# Side-chain swaps in an antibody Fv against a Bacillus cereus protein

The target is the group-specific protein from Bacillus cereus, possibly a single domain of it.

Target sequence: MNKYIKVAVAYKFKPEGEVYKQAHYREVTPEEHFNTVKIDTFHMFSNLFDKLVYLEGVNVTEVSELEYRGGRAEEEAELRFLQQITLDGCVS

Starting Fv, numbered sequentially along each chain: VH: EVQLVESGGGLVQPGGSLRLSCAASGFTISGFRIHWVRQAPGKGLEWVASIRPSDGKTYYADSVKGRFTISADTSKNTAYLQMNSLRAEDTAVYYCARMLFRLFYLMFDYWGQGTLVTVSS VL: DIQMTQSPSSLSASVGDRVTITCRASQSIIWALAWYQQKPGKAPKLLIYSASDLQSGVPSRFSGSRSGTDFTLTISSLQPEDFATYYCQQLLSSPLTFGQGTKVEIK

Predicted complex (target, then binder):
Amino acid sequence: MNKYIKVAVAYKFKPEGEVYKQAHYREVTPEEHFNTVKIDTFHMFSNLFDKLVYLEGVNVTEVSELEYRGGRAEEEAELRFLQQITLDGCVS
Amino acid sequence: EVQLVESGGGLVQPGGSLRLSCAASGFTISGFRIHWVRQAPGKGLEWVASIRPSDGKTYYADSVKGRFTISADTSKNTAYLQMNSLRAEDTAVYYCARMLFRLFYLMFDYWGQGTLVTVSS
Amino acid sequence: DIQMTQSPSSLSASVGDRVTITCRASQSIIWALAWYQQKPGKAPKLLIYSASDLQSGVPSRFSGSRSGTDFTLTISSLQPEDFATYYCQQLLSSPLTFGQGTKVEIK
């Protein structure tokens, strides 16, 4: 019943800088309208108390559960690395 | 390992001043944001101030604006909270916390143990 | 300023109970919400970020959900180590306000 989506953003660190891309994966209810997610993502990054980037575009697409699980696993691994956390204290 | 250690708390009279330190280890503060959050005895958490040490950008809660100054010394990997014109209502445990600051990652992921500030006659 | 209204302020529960804690934001904060656990004499600990994403090392009995401006933390089967105070926090705009907390006590 729920859907899996990919939220793809294009952004710059400077107004005239190079364009970078990043994806974020979410599970959403069937009632969630993709255009609402797109508008919300744009407003979130435009309204952050400390503007980090200049958001150039947001695209929301439905993805398979397989792509969602792979994408989430990559995001979680990246976050663990950025937080300098080792898995269960068994791997340094 | 990531660690934040607060120091500099103590007893101070109303109208006095105190400087808190937040010494970071296991990471370089210039890549993150550092926040001060306080908790009055028996009360909830209150955000106080933040700094991005890489460029010195700061934000303050209205309750402390003009009285408190957050700063950072990246060469010492330490953030500070200068507290002036202290009031009884500033009595609290003061925590420093790290915010991991990426597009989709907004949270305070590591906190220090806190340091107690008591403002009393 | 965005207010975070957390309920209940306290609850009593037994080991094994399902516990639900809610926060309501006074305006849209989209996904910019975190949940923290705090035990007496200790610093807060991150449980959930982005409304529903579990921090590494947090047991799977913890979950978070969003419906509009209403956010829910659920503990599916309460354990002895889960008796603590829980806070939500919005991270969209300054001031980065917390809910007032929910104390979960032994029944």

All structures and outcomes described here are computed predictions, not measurements.

## Trial 1: heavy Arg102Tyr

Heavy Arg102, in CDR-H3, rests against target Leu82 on a helix. Replacing it with tyrosine improves predicted binding, and the variant becomes the current lead. The tyrosine keeps that contact and adds target Glu78 as the binder shifts position. A broad ring probably covers this helical surface better than a flexible, charged chain.

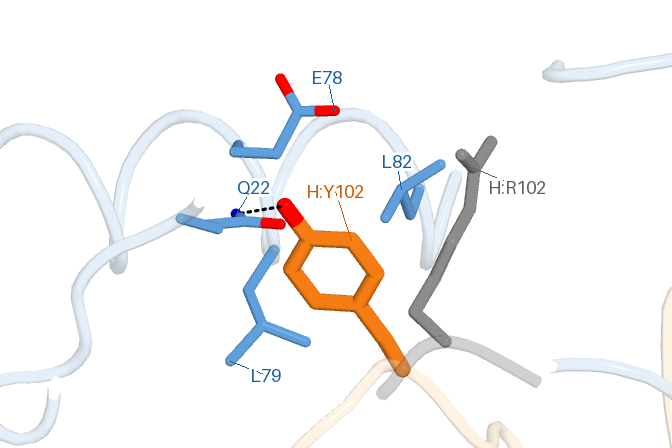
Heavy Arg102Tyr, with the old side chain gray, the new one orange, and target Gln22, Glu78, Leu79 and Leu82 blue. Only one of the repeated predictions is pictured each time, with dashes for its possible hydrogen bonds; a bond that most other predictions lack is treated as absent in the text.

## Trial 2: light Trp31Glu

Light Trp31, in CDR-L1, covers target Ile5, Val7, His24, Arg26 and Val37. For this binder, glutamate hinders modelled binding, so tryptophan stays. The glutamate forms a hydrogen bond with target His24 and a salt bridge with Arg26, but these apparently cannot repay the loss of nonpolar contact.

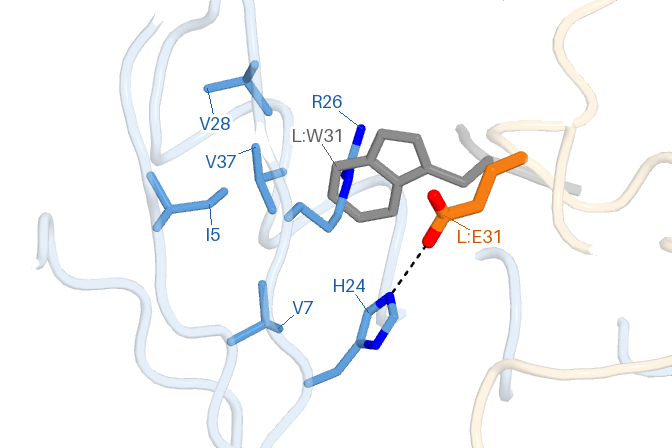
Light Trp31Glu beside target Ile5, Val7, His24, Arg26 and Val37.

## Trial 3: heavy Arg98Leu

Heavy Arg98, at the base of CDR-H3, hydrogen-bonds to the backbone of target Gln83. The leucine variant is predicted to reduce affinity sharply and is dropped. Leucine finds no stable partner on the target, and light Gln55 also loses its bond to target Gln83. The arginine may help organize this polar junction.

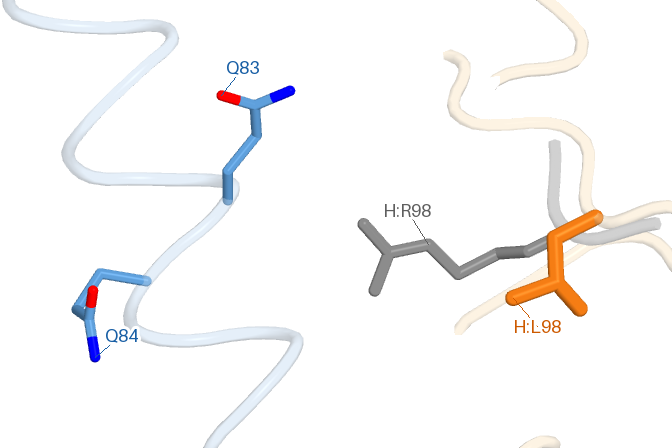
Heavy Arg98Leu near target Gln83 and Gln84.

## Trial 4: heavy Tyr102Arg, heavy Met107Gly and light Asp53Ser

Heavy Tyr102 lies against target Glu78 and Leu82, heavy Met107 touches target Leu79, and light Asp53 pairs with target Arg26 and Arg72. Computed binding after the three swaps is far weaker, and the current lead stands.

The restored arginine forms a salt bridge with target Glu78 in a shifted complex, but glycine gives up the Leu79 contact and serine loses both charge pairs. Any of the three could contribute to the decline.

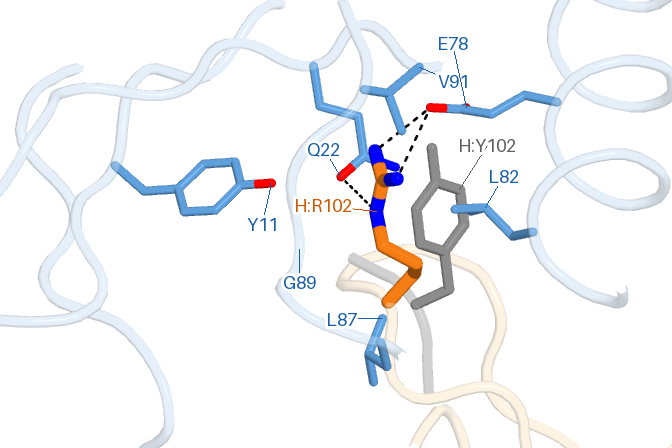
Heavy Tyr102Arg among target residues including Gln22, Glu78 and Leu82.

## Trial 5: heavy Leu103Lys, heavy Phe104Trp and light Tyr49Trp

In CDR-H3, heavy Leu103 touches target Gln22 and Phe45, while heavy Phe104 sits among target Val7, Val9, His24, Thr41, Met44 and Phe45. Light Tyr49, in the framework, meets target Leu79. The net result is improved predicted binding, and all three swaps join the current lead.

As the binder resettles, the lysine hydrogen-bonds to the backbone of target Ala23 and pairs with Glu75. Heavy Trp104 keeps the largely nonpolar pocket between strands and helix and extends to target Gln22 and Ala23. Light Trp49 still meets target Leu79. Fuller packing and the new charge pair are plausible causes, though no swap is tested alone.

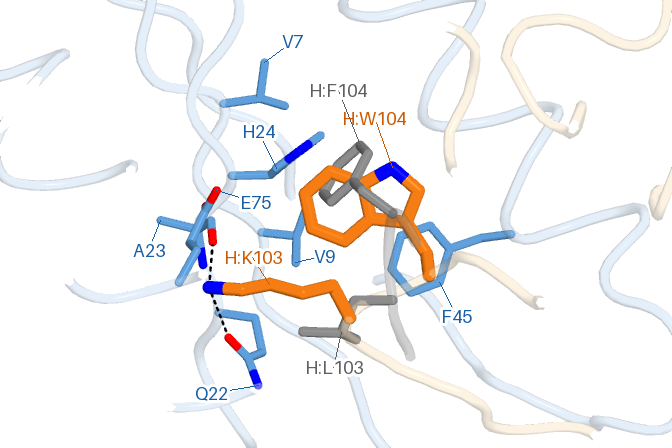
Heavy Phe104Trp and Leu103Lys with target Val7, Val9, Gln22, Ala23, His24, Phe45 and Glu75.

## Trial 6: heavy Arg33Asn

Heavy Arg33, in CDR-H1, lies against a target loop, touching Phe49 and forming a salt bridge with Asp50. Asparagine greatly hinders predicted binding and is not kept. Short and neutral, it makes no lasting contact with the target, which suggests that reach, charge or both matter here.

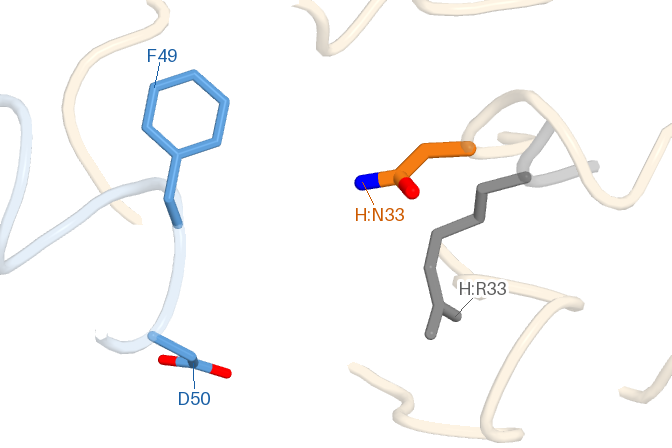
Heavy Arg33Asn beside target Phe49 and Asp50.

## Trial 7: light Ile30Tyr, Trp31Ser and Leu96Trp

Light Ile30 touches target Asp40, His43 and Met44; light Trp31 touches target Arg26, Val37 and Asp40; light Leu96 touches target Phe49. The triple variant is computed to be roughly affinity-neutral, leaving the current lead in place.

Tyrosine keeps the isoleucine's partners, serine only grazes target Met44, and the new tryptophan has no steady contact. Gains elsewhere, including heavy Phe101 against target Phe49, may offset the losses.

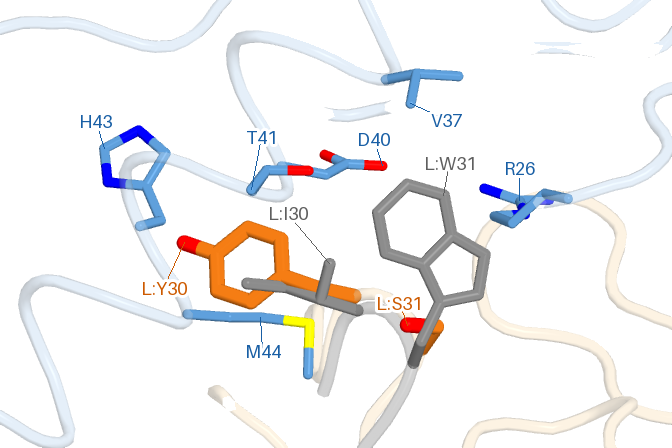
Light Ile30Tyr and Trp31Ser with target Arg26, Val37, Asp40, His43 and Met44.

## Trial 8: heavy Arg33Asn and light Ile30Ala

Heavy Arg33 engages target Phe49 and Asp50, and light Ile30 meets the target helix at Asp40, His43 and Met44. Predicted binding after both swaps is weaker, so the pair is dropped. Asparagine again loses the salt bridge, while alanine gives up only His43. The decline is milder than with heavy Arg33Asn alone, hinting that the alanine is harmless or helpful.

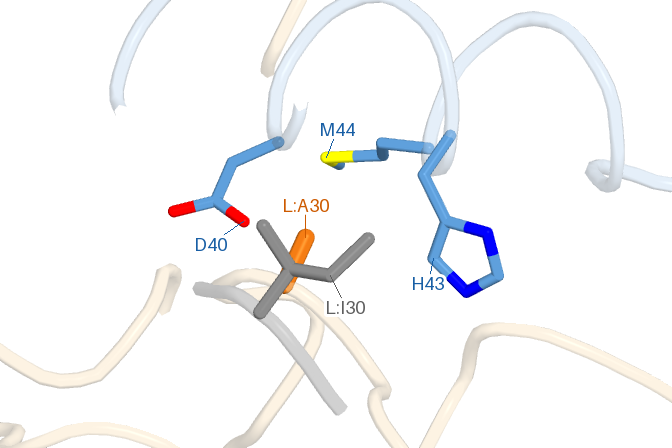
Light Ile30Ala facing target Asp40, His43 and Met44.

## Trial 9: light Ile30Ala and Ala32Ser

Light Ile30 touches target Asp40, His43 and Met44, and light Ala32 also rests on that methionine. The result is better modelled binding, and both swaps enter the current lead.

Light Ala30 retains target Asp40 and Met44. Light Ser32 only brushes the methionine, which now meets light Leu92. Less bulk at position 30 may let the light chain settle against the helix, but the contacts do not clearly explain the gain or divide it between the swaps.

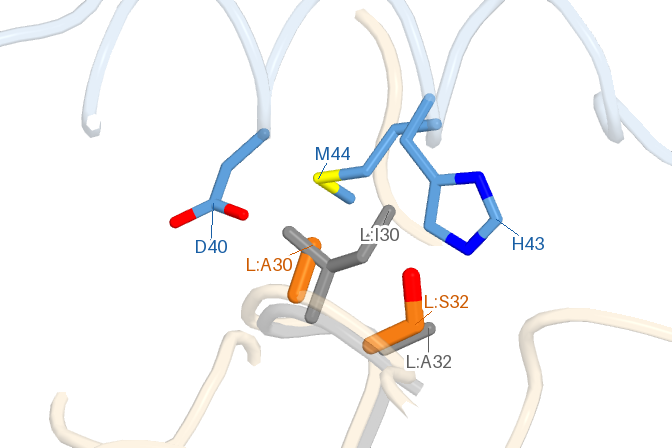
Light Ile30Ala and Ala32Ser beside target Asp40, His43 and Met44.

## Trial 10: light Gln55Met

Light Gln55, in CDR-L2, hydrogen-bonds to target Gln83. For this binder, methionine is predicted to be about binding-neutral, and glutamine stays. The methionine leans on target Leu79 instead, apparently trading a polar contact for a nonpolar one of similar worth.

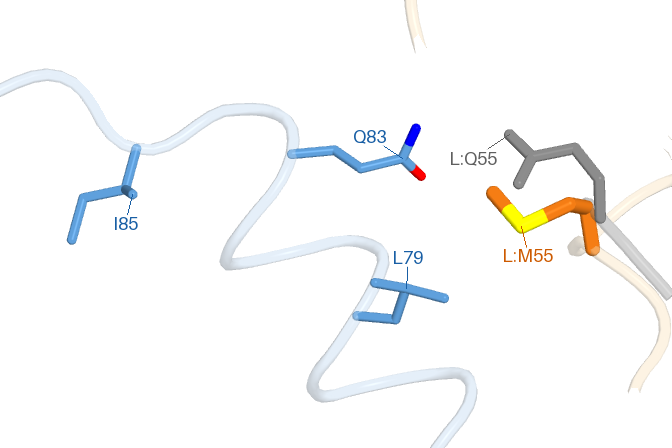
Light Gln55Met near target Leu79, Gln83 and Ile85.

## Trial 11: light Ser50Arg and Ser94Tyr

Light Ser50 makes a backbone hydrogen bond to target Arg26, and light Ser94, in CDR-L3, touches target Phe49. The double variant has much lower computed affinity and is discarded.

The arginine gains bonds to target His24 and Glu75 but brings its positive charge close to Arg26 and Arg72. The tyrosine loses touch with target Phe49. Repulsion, a poor fit at the loop, or both could be responsible.

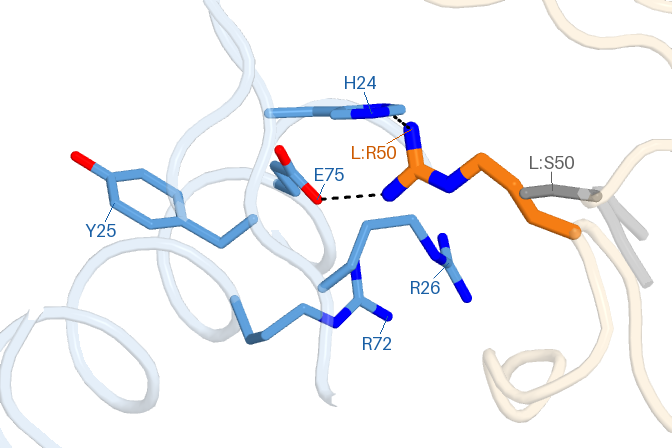
Light Ser50Arg among target His24, Arg26, Arg72 and Glu75.

## Trial 12: heavy Ser50Glu

Heavy Ser50, in CDR-H2, scarcely reaches target Phe49. Expected binding after the swap is about the same, and the current lead is unchanged. Glutamate makes no sustained target contact. Heavy Arg33 loses its salt bridge to target Asp50 while heavy Lys57 gains one, perhaps compensating.

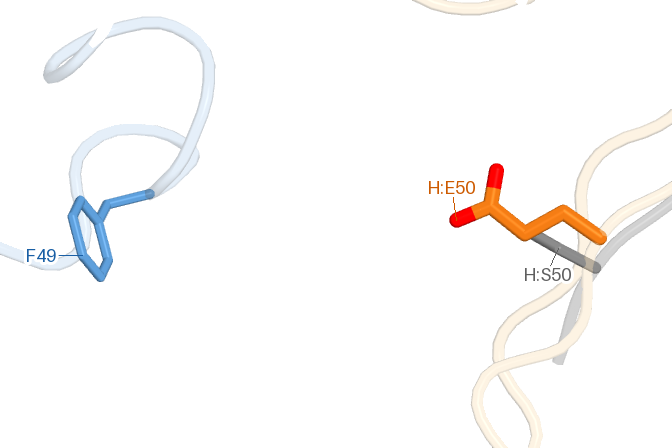
Heavy Ser50Glu near target Phe49.

## Trial 13: light Ser32Leu

Light Ser32 makes only glancing contact with target Met44. Leucine brings far poorer predicted binding, so serine stays. The leucine contacts target Met44 and Leu48, but the binder moves and heavy-chain contacts with target Gln84 disappear. A space that accepts alanine or serine seems too tight for leucine.

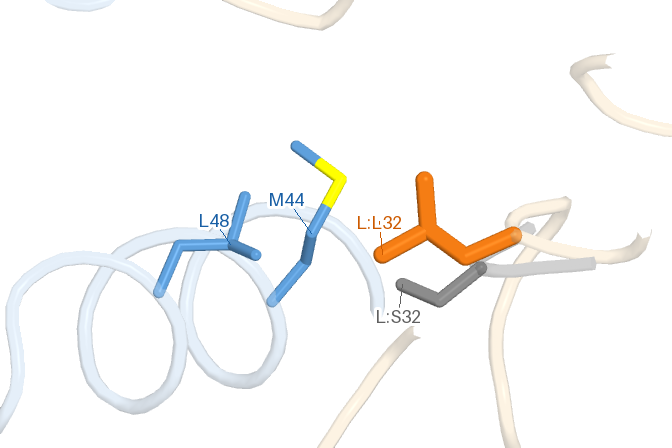
Light Ser32Leu beside target Met44 and Leu48.

## Trial 14: heavy Leu100Phe and light Ser50Gln

Heavy Leu100, in CDR-H3, touches target Gln83, and light Ser50 has its backbone bond to target Arg26. Together the swaps severely hinder modelled binding, and neither is kept. Phenylalanine adds target Leu79 and Leu82, and glutamine preserves the backbone bond, so these contacts do not explain the decline. Crowding is possible, since heavy Tyr105 loses its hydrogen bond to target His24.

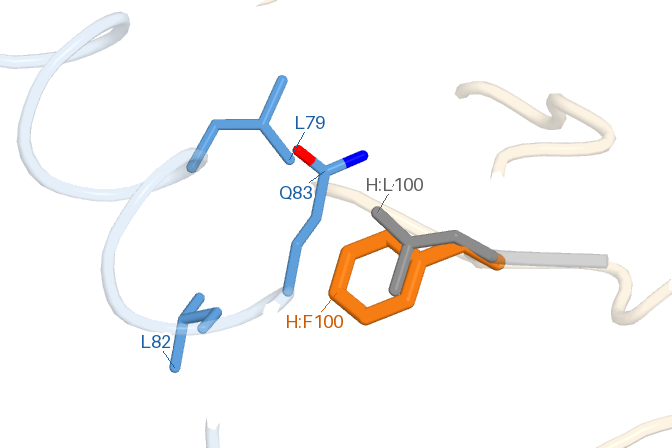
Heavy Leu100Phe with target Leu79, Leu82 and Gln83.

## Trial 15: heavy Phe101Leu

Heavy Phe101, in CDR-H3, lies against the target loop at Leu48 and Lys51. The leucine variant leaves predicted affinity essentially unchanged and is not adopted. Leucine touches target Leu48 and Phe49, suggesting that a nonpolar side chain can serve here without a ring.

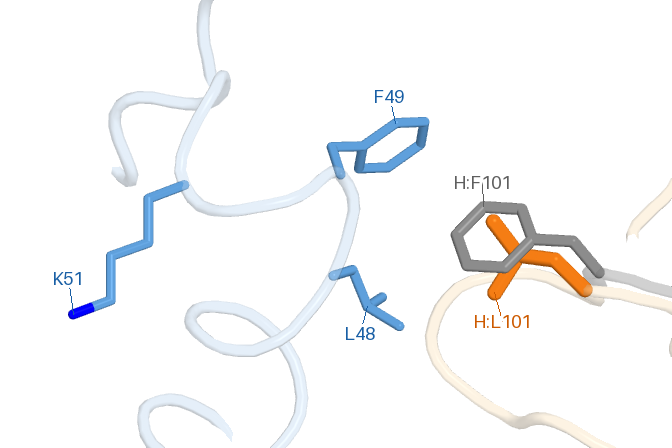
Heavy Phe101Leu beside target Leu48, Phe49 and Lys51.

## The final design

The best design comes from trial 9 and is predicted to bind far better than the starting Fv, with a confidently modelled interface. It carries heavy Arg102Tyr, Leu103Lys and Phe104Trp, with light Ile30Ala, Ala32Ser and Tyr49Trp.

Final sequence: VH: EVQLVESGGGLVQPGGSLRLSCAASGFTISGFRIHWVRQAPGKGLEWVASIRPSDGKTYYADSVKGRFTISADTSKNTAYLQMNSLRAEDTAVYYCARMLFYKWYLMFDYWGQGTLVTVSS VL: DIQMTQSPSSLSASVGDRVTITCRASQSIAWSLAWYQQKPGKAPKLLIWSASDLQSGVPSRFSGSRSGTDFTLTISSLQPEDFATYYCQQLLSSPLTFGQGTKVEIK

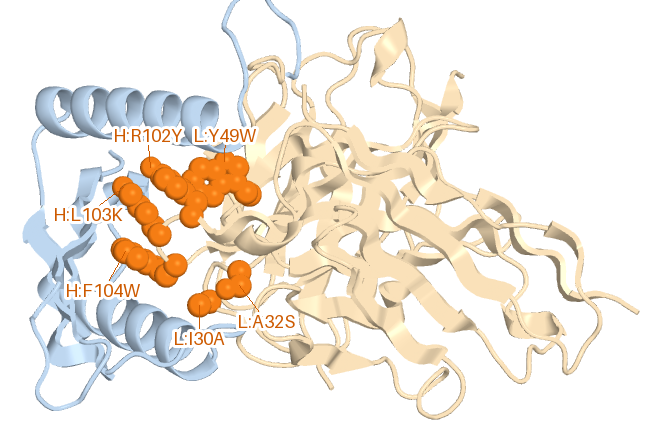
The final complex, with the target pale blue, the binder pale orange, and side chains that differ from the start as orange spheres.

## What this target wants from a binder

The predictions favor a CDR-H3 that spans the target's strands and helices. Heavy 102 prefers tyrosine to arginine against target Glu78 and Leu82. Heavy Trp104 fills the pocket around target Val7, Val9 and Phe45, heavy Lys103 pairs with target Glu75, and light Trp49 covers target Leu79, although these three are supported only as a group.

Around this core, the models favor arginine at heavy 33, by target Phe49 and Asp50, and at heavy 98, near target Gln83. Light 31 prefers tryptophan to glutamate, though serine is tolerated alongside other swaps. Small residues at light 30 and 32 together suit the helix bearing target Met44.

The clearest things to avoid are heavy Arg33Asn, heavy Arg98Leu and bulk at light 32. Combined swaps also caution against enlarging light Ser50 or stripping heavy Met107 and light Asp53. Added local contacts can accompany weaker predicted binding, so each swap must be judged by its effect on the whole interface.